Interviewer: The target is a DUF6265 domain-containing protein from unclassified Betaproteobacteria, and the binder is a 65-residue minibinder.

Target sequence: MANAHDSRVLRARIIATALLLMLGQSAVAQAPNASDSKSDAKPSTPPLTLESLGWLEGCWRGAVNQREFREHWLPLRGGMIVGAGHTVLQDKTQDFEYMRIEARLDGIYYVVAPSGKAETAFKLATITDDGHGTEFTFANGVDEFPQRIVYRRGGEGWLYASVEGKLNGEERKVIYPMRRIGCESGELIVK

Starting design: SIEEDAEKLGDAIAEYVRRTPNSPAARAIRREVIEQAIIQFQMDHDVSFETAREKIRKYYPGLDD

This is the structural model for those sequences.
Amino acid sequence: MANAHDSRVLRARIIATALLLMLGQSAVAQAPNASDSKSDAKPSTPPLTLESLGWLEGCWRGAVNQREFREHWLPLRGGMIVGAGHTVLQDKTQDFEYMRIEARLDGIYYVVAPSGKAETAFKLATITDDGHGTEFTFANGVDEFPQRIVYRRGGEGWLYASVEGKLNGEERKVIYPMRRIGCESGELIVK
Amino acid sequence: SIEEDAEKLGDAIAEYVRRTPNSPAARAIRREVIEQAIIQFQMDHDVSFETAREKIRKYYPGLDD
């Protein structure tokens, strides 16, 4: 019988097929029109600073079918931005994690402790502005998926948290789309 | 444009469904693959999952099957 650990294998197969669909599909991959729009965009590369991540402060919620994701981030204080993530599936906790983003002598680090277990650190490598949003890419050099955590600030009120990297030799990406909410009310903040 | 992208994705999903097996296990995998494609469209256009699904369904009515 399948158990909770089999969900990671299923997710990996689903991500691989989705990437093949997005990358290998003639209609989607033929939009190398993306290369045209990318070449026209002049990416802004802001300084890699902890202050540039201050926009994360507040509460965020997303839902895809019966999965609900929340991230709550405290204000930047004491050289650190502290947060927590929580995923619910069919009214039951699927996962939770503690996170922090902190300045160290050699850079800015995203540190995550899934389910309160051992920490993993990812160093801020790039901030990329493509004219439609700003992406903050945190990376580490290990072979274990994920090698990158990406936070994208989209249009007003949108956040996209993603995990990416190679899994079994193939690039994978999982995206958690969220909207800003009031931390007390739980209601969307449309502005 | 969001409409052009919705049409392209709808067509791609239709083709993916046609070329994949239709067993119960294969349909479950297929559904999750399609979900991730919809989420990517969601990110590309800053719209809700339901809005993305509605726009794609216009070009592939079987999206929720």

How does the design sit?

Designer: All structures and binding changes here come from a computer model assessing predicted interfaces, not from measurement. The binder's second helix lies across the target's strands. Its E35 touches target V64, hydrogen-bonds to N65 and forms a salt bridge with R67. Binder I39, Q42 and M43 cover a largely nonpolar patch including target I175 and P177. In the following loop, binder D46 nestles against target G154 and W158, hydrogen-bonding to Y160 and the G155 backbone. From the third helix, F49 and R53 reach target V64 and N65.

Interviewer: With that as the template, what do R18Q, I39A and V47I do?

Designer: The mutant is less likely to bind, by the model. Shortening binder I39 loses target V64, though I175 and P177 stay in contact, and the pose shifts. The other mutations lie at or beyond the interface's edge, and the cause isn't isolated.

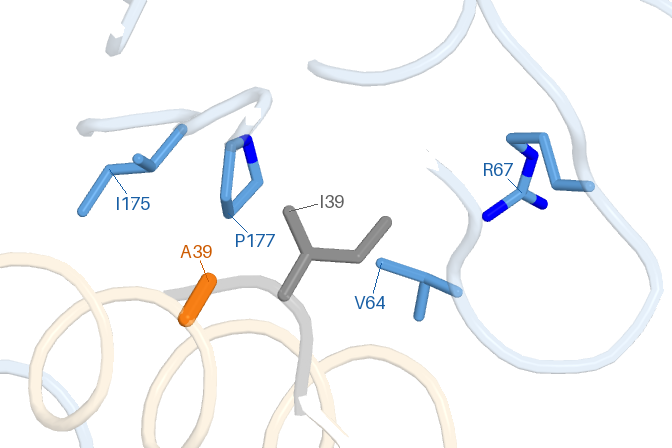
Binder mutation I39A near target V64, I175 and P177, with the old side chain gray, the new orange and target residues blue. Each close-up shows one of several predicted models, with close polar atoms joined by dashes; the text goes by what most predictions agree on, which may be fewer bonds.

Interviewer: What about E35N, D46I and F49N?

Designer: A large predicted loss, with no reliable pose. Both acidic contacts lose their charge, and the binder's F49 ring, which lay on target V64, is gone. Any of these could be responsible.

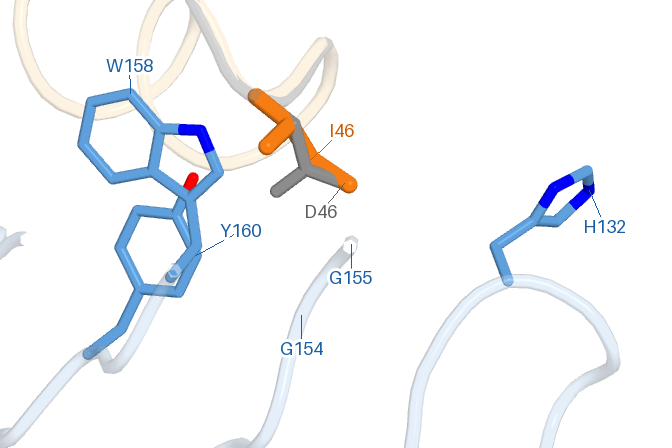
D46I overlaid on the template's pose, near target G155, W158 and Y160.

Interviewer: And K8A, E15R and E35M?

Designer: Predicted binding is sharply reduced. Binder positions 8 and 15 make no lasting contact. Methionine at 35 still touches target V64 but gives up the N65 hydrogen bond and R67 salt bridge, the likeliest explanation.

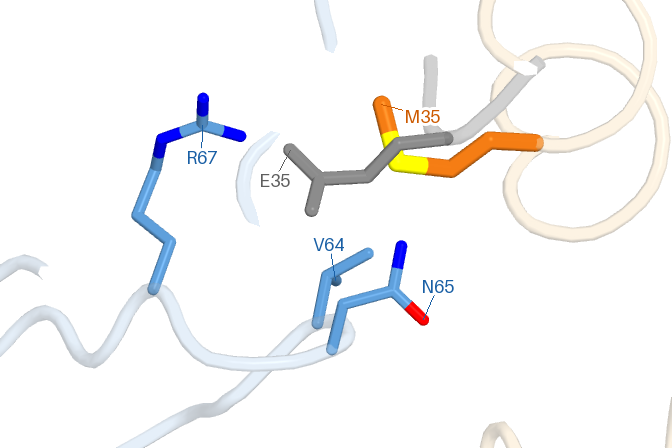
E35M beside target V64, N65 and R67.

Interviewer: How do A12L, E15R and D46Q fare?

Designer: They are far inferior by the score. Binder Q46 keeps the hydrogen bond to the target's G155 backbone but loses G154, W158 and Y160. A neutral amide may be a poor substitute for the acid, though the two mutations away from the interface could contribute.

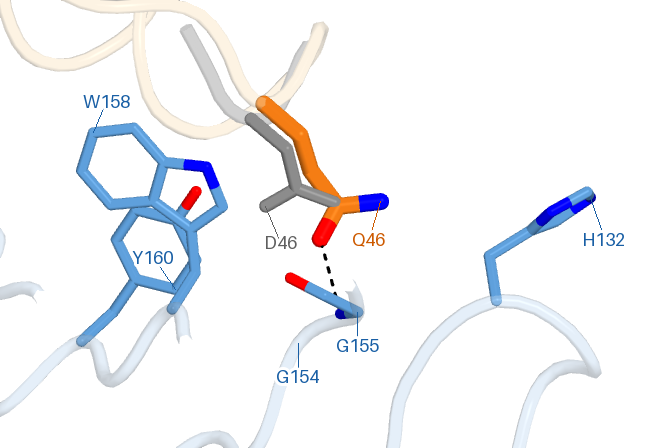
D46Q beside target G154, G155, W158 and Y160.

Interviewer: What happens with K8R, I39Y and Q42Y?

Designer: The combination is predicted to diminish binding greatly. The binder docks differently: its Y39 moves to target L19 and L20, R8 finds target Q66, and Y42 has no steady partner. The rings may be too bulky for the patch around target P177.

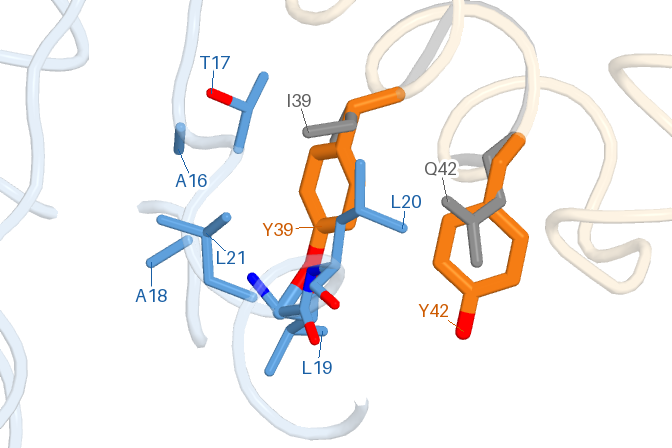
I39Y and Q42Y near target L19 and L20, with the old binder overlaid on the new pose.

Interviewer: And D5E, I39A and Q40E?

Designer: A predicted gain, so this mutant becomes the template. Binder A39 retains target I175 and P177, while E40 settles against target A34 and I175. The pose shifts, bringing the binder's first helix onto target P32, though E5 makes no contact. I39A also appears in a losing mutant, so its company seems to matter.

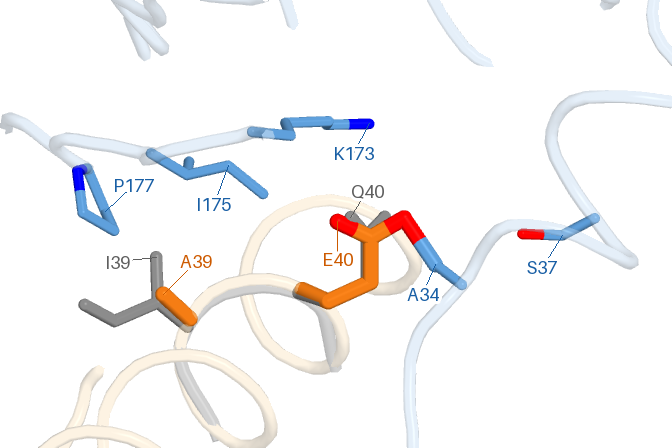
I39A and Q40E near target A34, I175 and P177, with the old binder overlaid on the new pose.

Interviewer: From there, what about E40Q, Q42M and D46E?

Designer: Predicted binding is improved, and this is the new template. Binder position 40 returns to glutamine, still on target I175. M42 offers target P177 a nonpolar partner, and E46 keeps the charge, the G155 hydrogen bond and contact with W158. Binder E35 and F49 now rest against target N65. Contacts with target P32 and hydrogen bonds to Y160 disappear, so they seem dispensable. No single mutation can take the credit.

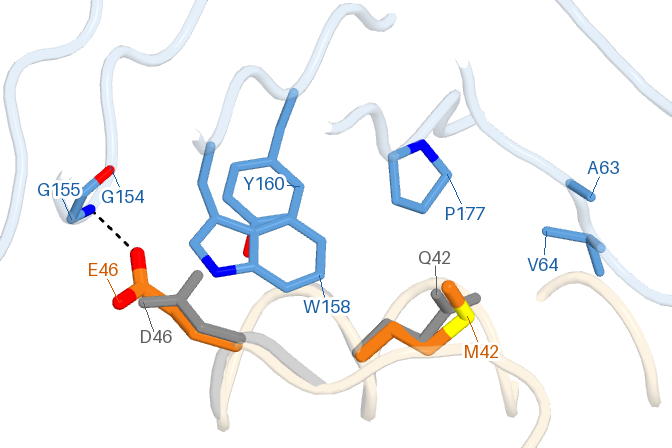
D46E and Q42M near target G155, W158 and P177, with the old binder overlaid on the new pose.

Interviewer: What do L9A, Y16F and I29V change?

Designer: Predicted binding is essentially unchanged, and the template stays. Binder L9 only grazes target M22 and the other two have no stable contact, so trimming them removes little.

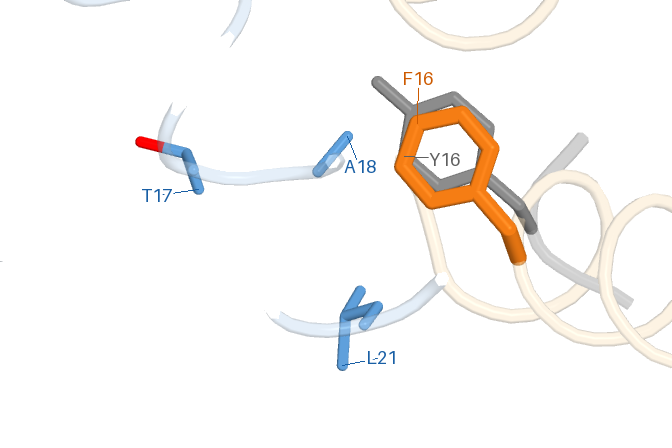
Y16F near target T17, A18 and L21.

Interviewer: How about K8R, A37S and E46K?

Designer: This mutant is much less likely to bind, by the model. Reversing the charge at binder 46 leaves it without target G155 and W158; lysine cannot accept a hydrogen bond as glutamate can. In a different pose, binder residue 37 leaves target M22 and hydrogen-bonds to N65.

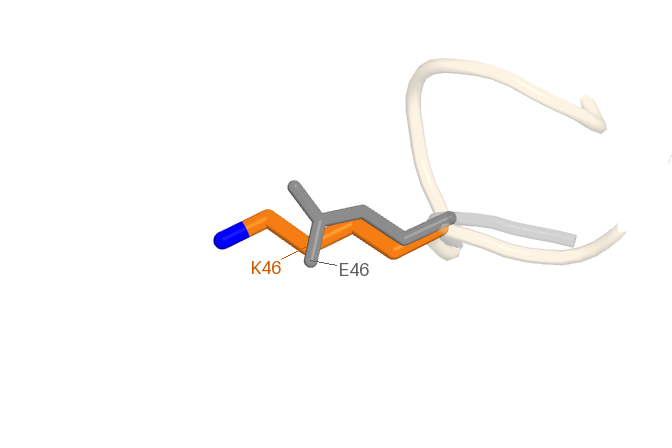
E46K, with the old binder overlaid on the new pose.

Interviewer: And Q40F, E46K and F49L?

Designer: Predicted binding drops steeply, and the binder docks another way. Its K46 again finds no partner, L49 loses target V64 and N65, and residue 40 swaps target I175 for N65. The shared lysine is a suspect, but never appears alone.

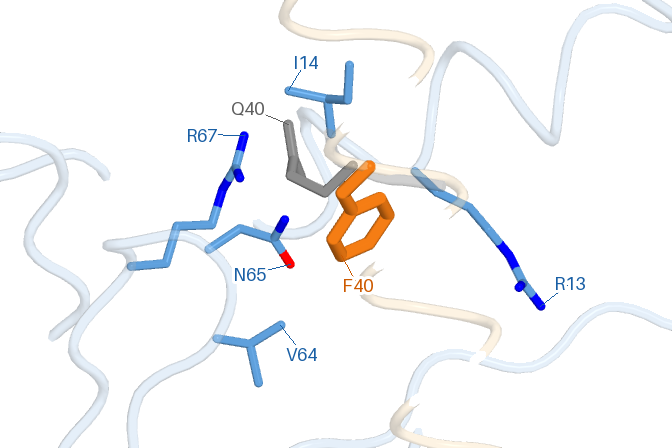
Q40F near target V64, N65 and R67, with the old binder overlaid on the new pose.

Interviewer: What of I29W, A39F and Q40W?

Designer: They are far inferior by the score, and no pose is convincing. Binder A39 and Q40 sit against target P177 and I175, where large rings plausibly stop the helix from lying close.

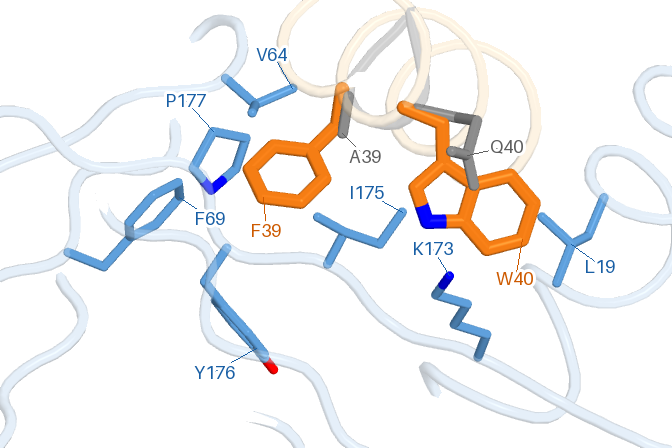
Q40W and A39F overlaid on the template's pose, near target I175 and P177.

Interviewer: What comes of E32M, V33A and F49Y?

Designer: The mutant is about level by the score, so the template stands. Binder 32 trades target I14 and a salt bridge with R67 for contact with I15, while 33 moves from target A18 to I15 and L19. Binder Y49 keeps an aromatic ring on target V64 and N65.

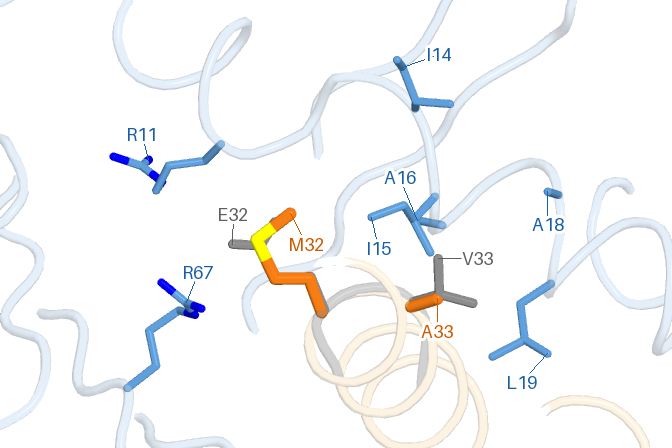
E32M and V33A near target I14, I15, L19 and R67.

Interviewer: And I29Q, E35M and V47F?

Designer: The model predicts a heavy loss. Binder M35 again keeps target V64 but loses N65 and R67. Binder F47 only brushes target W158, and new contacts, such as Q29 on target G24, evidently don't compensate.

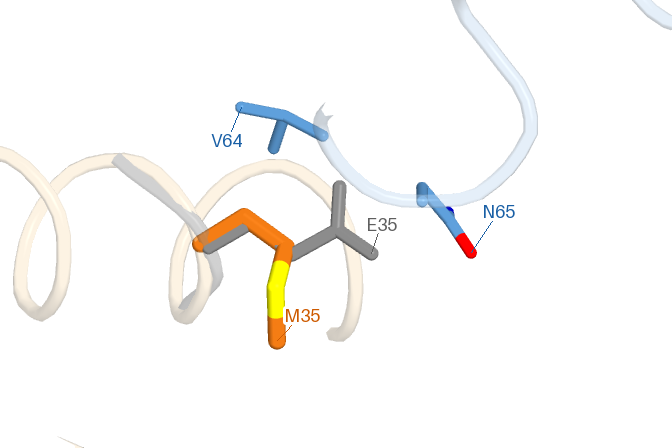
E35M near target V64 and N65, with the old binder overlaid on the new pose.

Interviewer: What about K8R, E32Q and V47F?

Designer: Predicted binding holds steady, leaving the template in place. Binder Q32 touches target L20 and R67 without a salt bridge. Binder E35 loses its hydrogen bond to target N65 but keeps its R67 pairing, suggesting that charge matters more. R8 and F47 hardly engage, and their tolerance here points to the accompanying mutations in earlier losses.

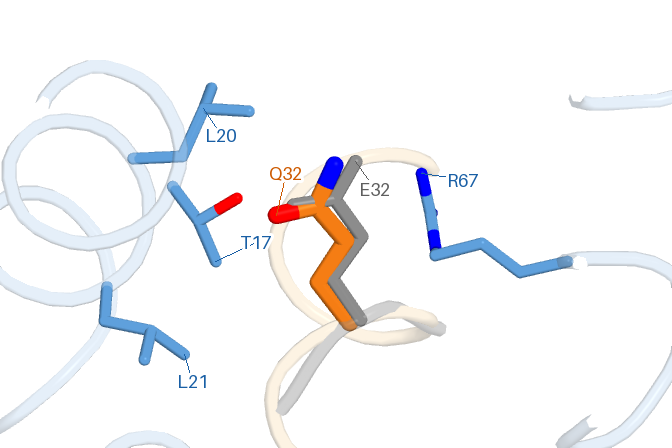
E32Q near target L20 and R67, with the old binder overlaid on the new pose.

Interviewer: How do I34F, Q36M and S48A do?

Designer: They are predicted to diminish binding severely. Binder Q36 touches target I15 and V174 and hydrogen-bonds to the I175 backbone; methionine retains only V174. Losing the amide is a plausible cause, although F34, off the interface, might disturb the binder's fold. Position 48 merely skims target W158.

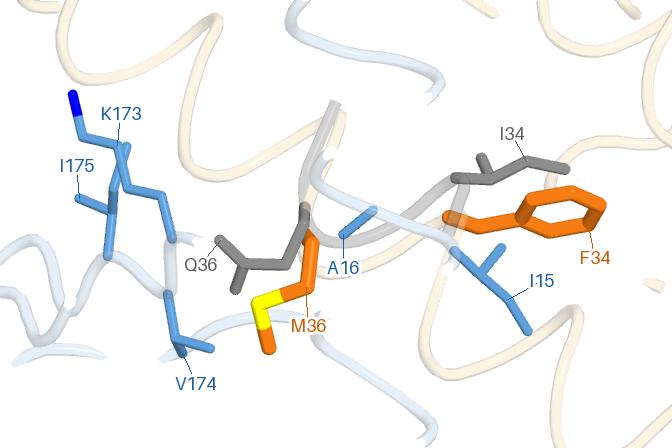
Q36M and I34F near target I15, V174 and I175.

Interviewer: Which design comes out best?

Designer: The template carrying D5E, I39A, Q42M and D46E. It is far superior to the start by the score, and its interface is confidently predicted.

Final design: SIEEEAEKLGDAIAEYVRRTPNSPAARAIRREVIEQAIAQFMMDHEVSFETAREKIRKYYPGLDD

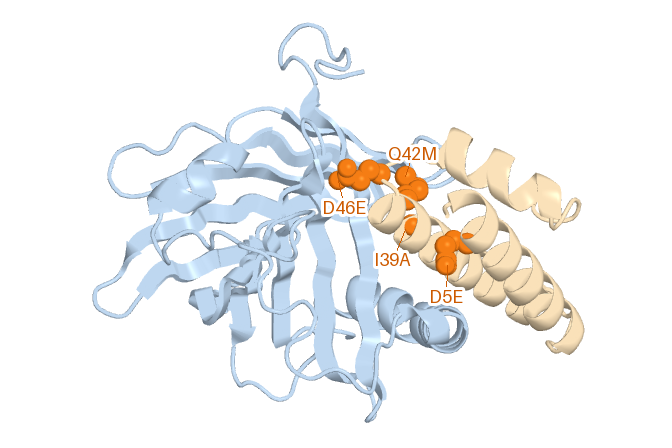
The final complex, with the target pale blue, the binder pale orange and side chains that differ from the start as orange spheres.

Interviewer: So what does this target want from a binder?

Designer: Mutations always come in groups, so these are inferences. The predictions favor a helix held by polar contacts: glutamate at binder 35 facing target R67 and N65, glutamine at 36 for the target's I175 backbone, and an acid at loop position 46 beside target G155 and W158. Between them, they favor a close fit over target I175 and P177, with alanine at binder 39, glutamine at 40 and methionines at 42 and 43. Phenylalanine or tyrosine at binder 49 suits target V64, while 32 and 33 tolerate change. The predictions argue against removing the acid at binder 35 or 46, replacing the amide at 36, and crowding 39, 40 or 42 with aromatic rings.